The starting design is a 64-residue helical minibinder set against very short patch repair endonuclease.

Target sequence: MKKKKPLTRSQNMARIKSKNTKPEIYIRKLLYKMGYRYRVNYSRLPGTPDIFILKYNTAIFVNGCFWHRHENCKIATFPKTHAEYWEKKFRRNVERDIKVREKLFEMDISVITIWECEINKMQRNEEYKEKYLKILKDRIERVFNYEEEDISVQMEIAEESMQ

Starting binder sequence: MTSKEYFEKLMEKYGEELSDEPEWSAELMEVLLERYGDKKLTKLTYKLFTNVFMNALFDVQVNR

Folding the sequences together gives this model.
Amino acid sequence: MKKKKPLTRSQNMARIKSKNTKPEIYIRKLLYKMGYRYRVNYSRLPGTPDIFILKYNTAIFVNGCFWHRHENCKIATFPKTHAEYWEKKFRRNVERDIKVREKLFEMDISVITIWECEINKMQRNEEYKEKYLKILKDRIERVFNYEEEDISVQMEIAEESMQ
Amino acid sequence: MTSKEYFEKLMEKYGEELSDEPEWSAELMEVLLERYGDKKLTKLTYKLFTNVFMNALFDVQVNR
Repeated sequence: MKKKKPLTRSQNMARIKSKNTKPEIYIRKLLYKMGYRYRVNYSRLPGTPDIFILKYNTAIFVNGCFWHRHENCKIATFPKTHAEYWEKKFRRNVERDIKVREKLFEMDISVITIWECEINKMQRNEEYKEKYLKILKDRIERVFNYEEEDISVQMEIAEESMQ
Repeated sequence: MTSKEYFEKLMEKYGEELSDEPEWSAELMEVLLERYGDKKLTKLTYKLFTNVFMNALFDVQVNR
């Protein structure tokens, strides 16, 4: 009998932790210490954000670098064998990430991505961690306002930068 | 303006910070440019292009 019985998706997920990973727990503790309160694994939103901060209407995704194609990251290698297969697989993941962002932006929810390799670096480099958290705070609280709600103002600002 | 023209303005303003990297993401930005690049910039595509571009820029800024 043959059979080839590859592991089901459920069995693969049981072998690879997909929720409450060490990087996720680390960043959640930091956010809590900074004063943020949030929901975790919030399945009521598209893409089930790992962290949702209601006060700032902000969804945070903690992304594995390989599957979500983090740029210039040594974890996000491109397999040399079966290149056509992996190209299609990665393209499908990218398209899903875009669709999730489309849905969230239509609900006026901001999106922040935090990469696993960045979290790993924060754990071993305190200076990097402090710089990262300062930038993250500004993004959550929108001090750097390129995602402002008034689209006419945002478009005018973009066009004025041409001068 | 088109979404591609907006992307080009982002590259003009911030592109020097990105130019020291190997060819950074073709995948997300390439798909956005294929799908929306020739279309008029809307609130949605402004947010999409800005989000993807600024995530890449922030990655460079924090990692040098």

All structures, and the effects of all edits, are inferred by computation rather than measured.

The binder meets the target with its second and third helices. On helix 2, Leu28, Val31 and Leu32 cover a nonpolar patch formed by target Val94 and Ile98, while Glu34 and Arg35 make salt bridges to target Arg91 and Glu102. On helix 3, Leu48 rests against target Phe105, Asn51 and Asn55 hydrogen-bond to target Arg101 and Arg139, and Val62 reaches target Tyr128 and Tyr132. Each trial edits the best design so far, called the parent.

Trial 1 evaluates Met54Val, which is predicted to bind about as strongly as the parent. On helix 3, valine lies against target Tyr146 just as methionine does, although binder Tyr46 loses touch with target Gln154. This contact apparently does not need methionine's length. The parent is unchanged.

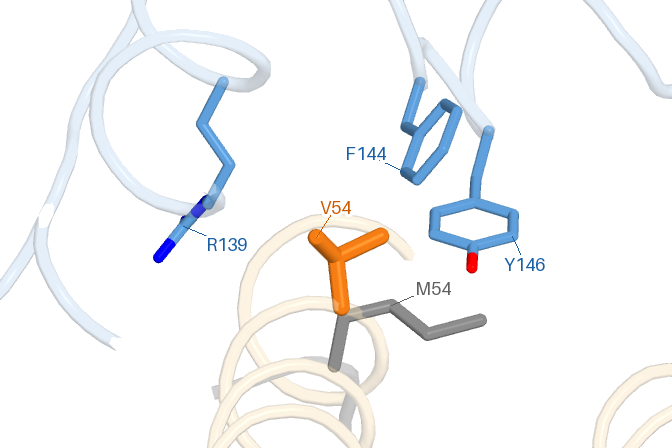
Met54Val, with the old side chain in gray, the new one in orange, and target Arg139, Phe144 and Tyr146 in blue. Dashes in these pictures mark polar contacts in a single prediction; a bond that most other predictions lack is treated as absent in the text.

Trial 2 assesses Leu28Phe, and the variant is expected to bind about as well as the parent. The ring keeps leucine's contacts with target Val94 and Ile98 and extends to Asp97 and Arg101. There seems to be room for a larger group here, but touching more residues need not improve a design. The edit is not kept.

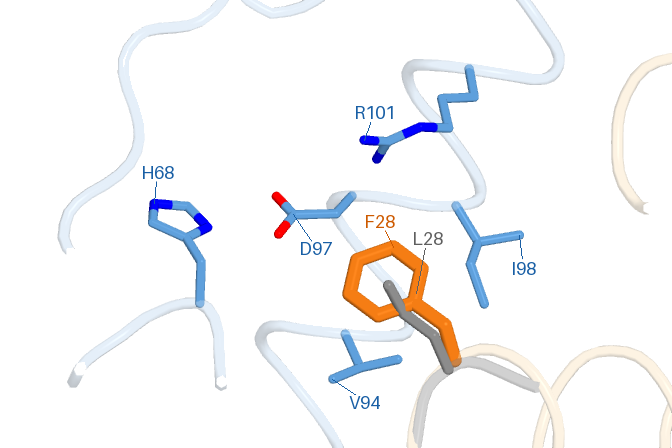
Leu28Phe beside target Val94, Asp97, Ile98 and Arg101.

In trial 3, the predicted effect of Leu48Tyr with Val62Trp on affinity is strongly detrimental. In the parent, Leu48 fits against target Arg101, Glu102 and Phe105, and Val62 against target Tyr128 and Tyr132. The variant cannot be placed reliably, so its contacts are unknown. Both edits add bulk to helix 3 and may crowd the interface, but their effects cannot be separated. Both are dropped.

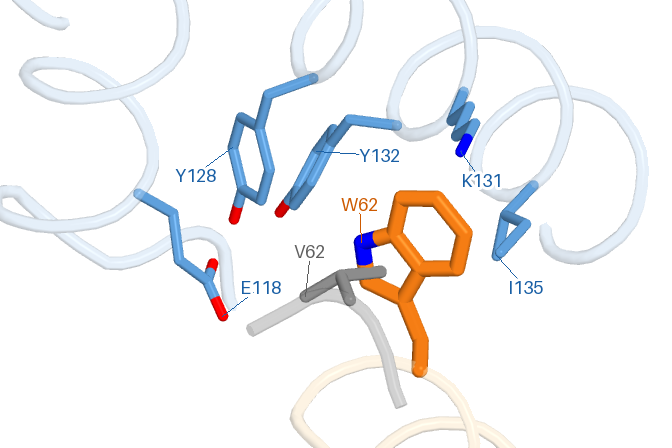
Val62Trp near target Tyr128, Lys131, Tyr132 and Ile135.

The verdict on trial 4, Leu28Ile with Thr42Phe, is much poorer predicted binding. The parent's Leu28 covers target Val94 and Ile98, whereas its loop residue Thr42 has no consistent partner. No dependable arrangement emerges for the variant. Isoleucine branches close to the backbone and may fit the helix less well than leucine or phenylalanine, or the new ring at 42 may disturb the loop. The parent stands.

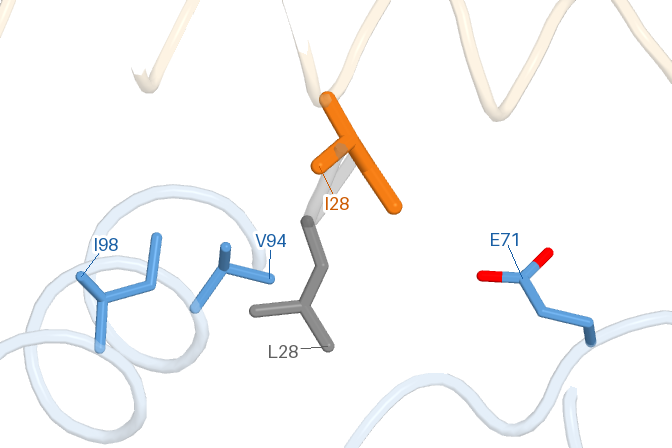
Leu28Ile laid onto the parent's pose, with target Glu71, Val94 and Ile98.

Trial 5 evaluates Leu32Phe, and this binder is predicted to bind more weakly than the parent. Leucine on helix 2 touches target Ile98; with phenylalanine, the binder's placement becomes uncertain. The same substitution is tolerated at binder position 28, which suggests that position 32 has less room for a rigid ring. Leucine stays.

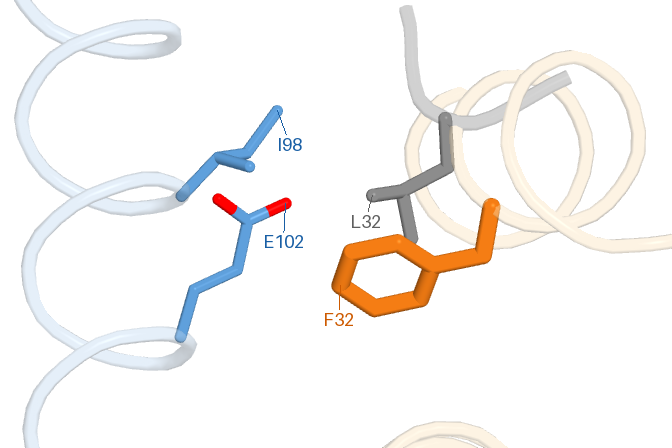
Leu32Phe beside target Ile98 and Glu102.

Trial 6 assesses Phe58Pro, a variant expected to bind less strongly than the parent. Phenylalanine lies along target Arg139, but the model is too uncertain to assign contacts to proline. The edit removes a broad packing surface and the backbone hydrogen-bond donor that helps hold helix 3 together, and either loss could matter. It is discarded.

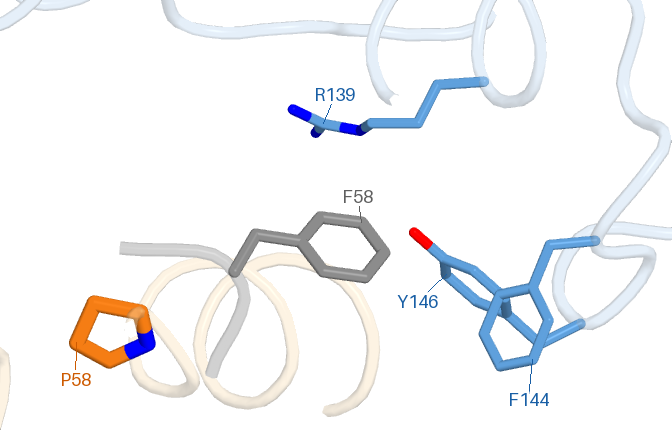
Phe58Pro laid onto the parent's pose, with target Arg139, Phe144 and Tyr146.

In trial 7, the computed effect of Arg35Asn with Asn51Asp on affinity is detrimental. The parent's Arg35 pairs with target Glu102, and its Asn51 hydrogen-bonds to target Arg101 and the backbone of Val111. The variant has no trustworthy placement. Neutral asparagine cannot preserve the salt bridge, and aspartate lacks the amide's hydrogen-bond donor, so either edit could be responsible. Neither is retained.

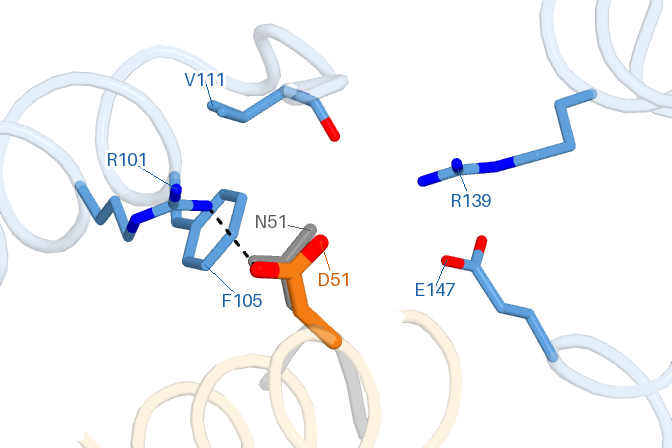
Asn51Asp among target Arg101, Phe105, Val111 and Arg139.

The verdict on trial 8, Asp59His, is greatly improved predicted binding. Aspartate, near the end of helix 3, hydrogen-bonds to target His70 but holds its negative charge close to target Glu118. Histidine gives up the His70 bond, lies against target Trp115 and hydrogen-bonds to Glu118. Turning a repulsion into a polar partnership is the likely source of the gain. Elsewhere, binder Glu23 gains a salt bridge to target Arg69. This variant becomes the parent.

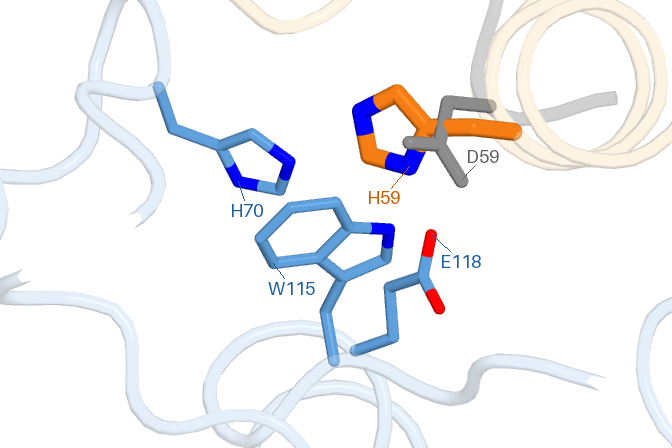
Asp59His with target His70, Trp115 and Glu118.

Trial 9 evaluates Glu27Arg, which is predicted to bind about as strongly as the new parent. On helix 2, glutamate forms a salt bridge with target Arg91, while arginine forms one with target Glu87. Both touch target Phe90 and Val94. The charge reversal appears to trade one ion pair for another, and it is not adopted.

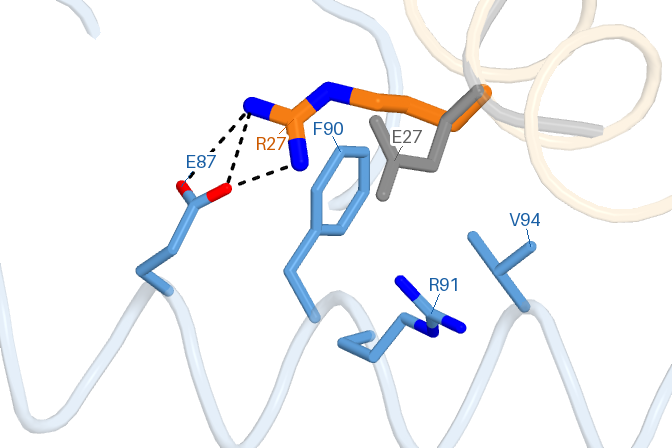
Glu27Arg beside target Glu87, Phe90, Arg91 and Val94.

Trial 10 assesses Leu28Met with His59Asp, and the variant is expected to bind far less strongly than the parent. Methionine still covers target Val94 and Ile98 and also reaches Arg101. Aspartate regains the bond to target His70, but leaves Trp115 and again faces the like charge of Glu118. Trial 8 makes this reversal the probable cause, although methionine's share is not isolated. The parent is retained.

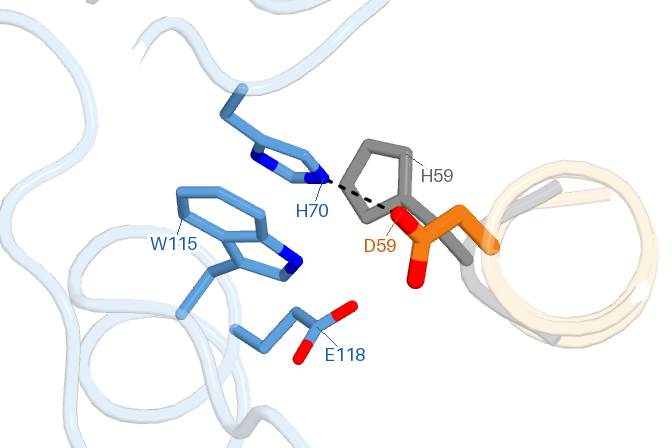
His59Asp with target His70, Trp115 and Glu118.

In trial 11, the modelled effect of Val31Leu with Tyr46Phe on affinity is detrimental. At binder position 31, leucine keeps target Ile98 but exchanges Arg91 for Val94 and Glu95. At position 46, phenylalanine loses tyrosine's hydrogen bond to the backbone of target Tyr146, and shifts from target Val153, Gln154 and Ile157 to Ile151 and Met155. Binder Tyr6 and Leu41 also lose contacts in that region. Either the missing hydroxyl or the larger leucine could be costly, and both edits are dropped.

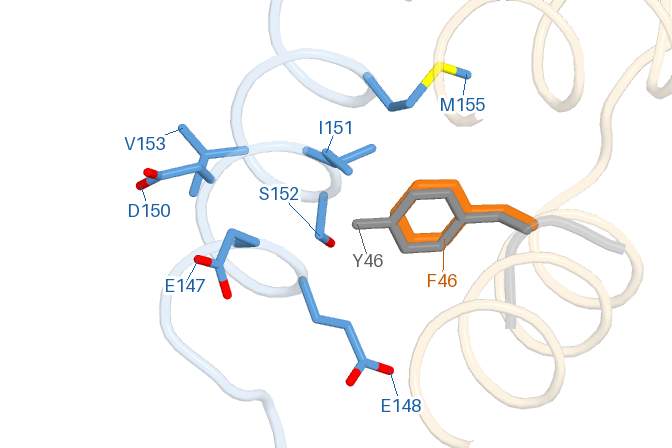
Tyr46Phe near target Ile151, Val153 and Met155.

The verdict on trial 12, Gln61Leu, is that predicted binding is essentially unaffected. Both side chains only graze target Lys131 from the end of helix 3, so the loss of the amide probably matters little in this parent. Binder Tyr6 and Leu41 lose the same contacts as in trial 11, here without evident cost. Glutamine stays.

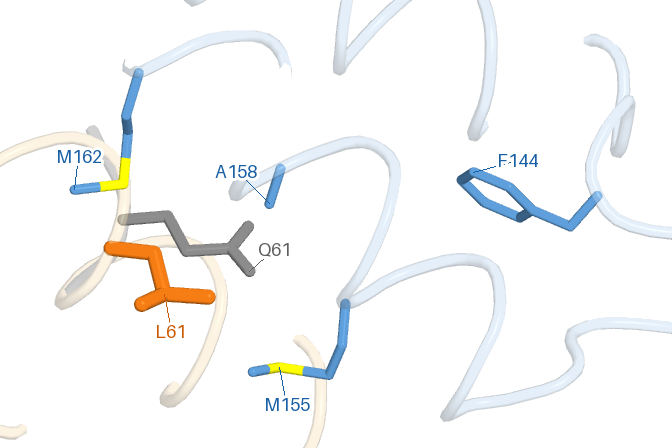
Gln61Leu with target Phe144, Met155, Ala158 and Met162.

Trial 13 evaluates Trp24Tyr with Met54Gln, and this binder is predicted to bind more strongly than the parent. Tryptophan, early in helix 2, sits among target His68, Phe90 and Trp115 and hydrogen-bonds to Asp97. Tyrosine keeps those aromatic neighbours and bonds to both Asp97 and Arg101, as suits a hydroxyl that can donate and accept, although a backbone bond to His68 is lost.

On helix 3, Gln54 keeps methionine's contact with target Tyr146 and adds Phe144, while binder Asn55 gains a bond to the backbone of target Thr113. Either edit could supply the improvement, since neither is tested alone. Both pass into the new parent.

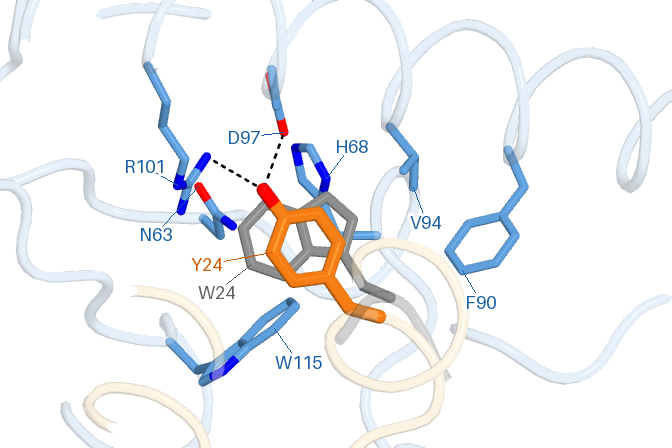
Trp24Tyr among target His68, Phe90, Asp97, Arg101 and Trp115.

Trial 14 assesses Tyr6Phe with Asn55Asp, and the variant is expected to bind about as well as the parent. On helix 1, the ring at position 6 moves from target Val153 to Ala158. Aspartate keeps the bond to the backbone of target Thr113, adds one to its side chain, and turns the hydrogen bond with target Arg139 into a salt bridge. These added interactions do not explain the level result, and the parent stands.

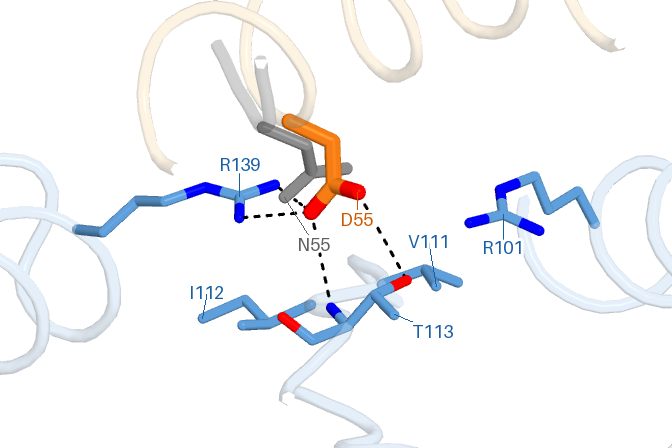
Asn55Asp beside target Arg101, Thr113 and Arg139.

In trial 15, the predicted effect of Gln61Leu on affinity is strongly detrimental. In this parent, Gln61 touches target Ile135 and makes a backbone hydrogen bond with target Lys131. Leucine instead meets target Phe144 and Tyr146. Farther off, binder Tyr24 loses its bond to target Asp97, and binder Glu23 its salt bridge to target Arg69. The edit is neutral in trial 12, where the residue is scarcely engaged; here it seems to unsettle the wider interface. Tolerance in one parent need not transfer to another, and the edit is rejected.

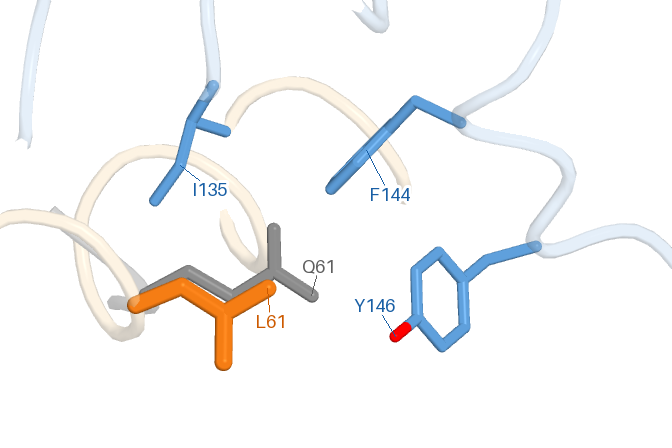
Gln61Leu near target Ile135, Phe144 and Tyr146.

The verdict on trial 16, Lys40Pro with Asn55Asp, is that computed binding is about unchanged. In the binder's loop, lysine and proline alike only brush target Glu160. Aspartate keeps asparagine's bond to the backbone of target Thr113 and forms salt bridges with target Arg101 and Arg139. As in trial 14, no gain follows, perhaps because stripping water from a charged group offsets the new pairing. Neither edit is kept.

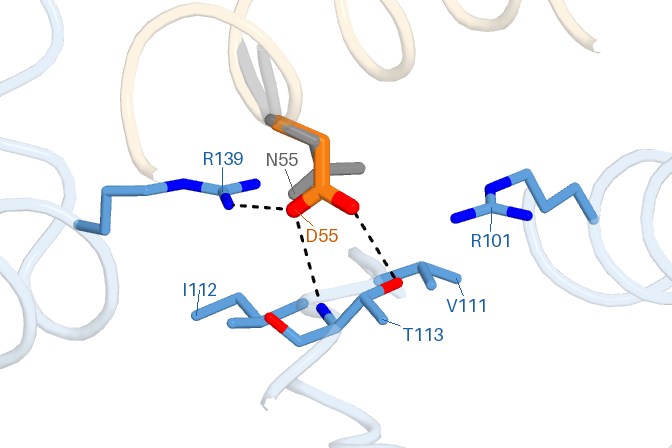
Asn55Asp among target Arg101, Val111, Thr113 and Arg139.

The best design overall is the variant from trial 13. It carries Trp24Tyr, Met54Gln and Asp59His, has a confidently modelled interface, and is predicted to bind far better than the starting design.

Final binder sequence: MTSKEYFEKLMEKYGEELSDEPEYSAELMEVLLERYGDKKLTKLTYKLFTNVFQNALFHVQVNR

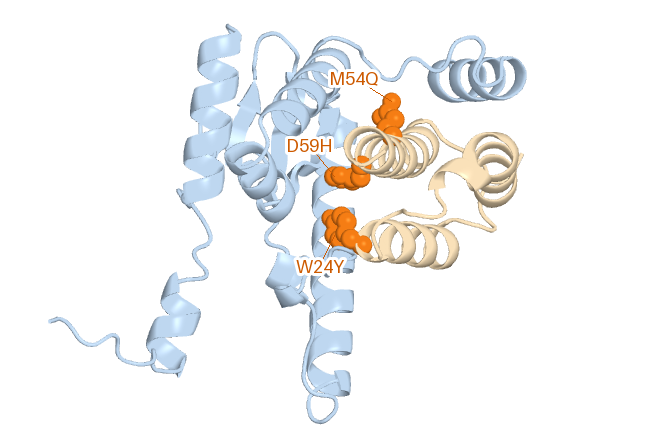
The final complex, with the target in pale blue, the binder in pale orange, and the side chains changed from the start as orange spheres.

Against this target, the predictions favor two helices that combine nonpolar packing with well-matched polar groups. On binder helix 2, Leu28, Val31 and Leu32 cover the patch around target Ile98, flanked by salt bridges from binder Glu34 and Arg35. Position 24 suits an aromatic residue that can hydrogen-bond to target Asp97 and Arg101, with tyrosine favored in company with binder Gln54. On helix 3, the favored design keeps Tyr46, Leu48, Phe58 and Val62 for packing, and amides at 51, 55 and 61. The clearest preference is at binder position 59, for a histidine that can bond to target Glu118.

The predictions disfavor aspartate at binder position 59, phenylalanine at 32, proline at 58 and, once Tyr24 and Gln54 are present, leucine at 61. Paired edits also caution, less specifically, against enlarging 48 and 62, combining Ile28 with Phe42 or Leu31 with Phe46, and replacing Arg35 and Asn51 together. A larger ring at 28 or extra salt bridges at 55 bring no predicted advantage in the variants tried.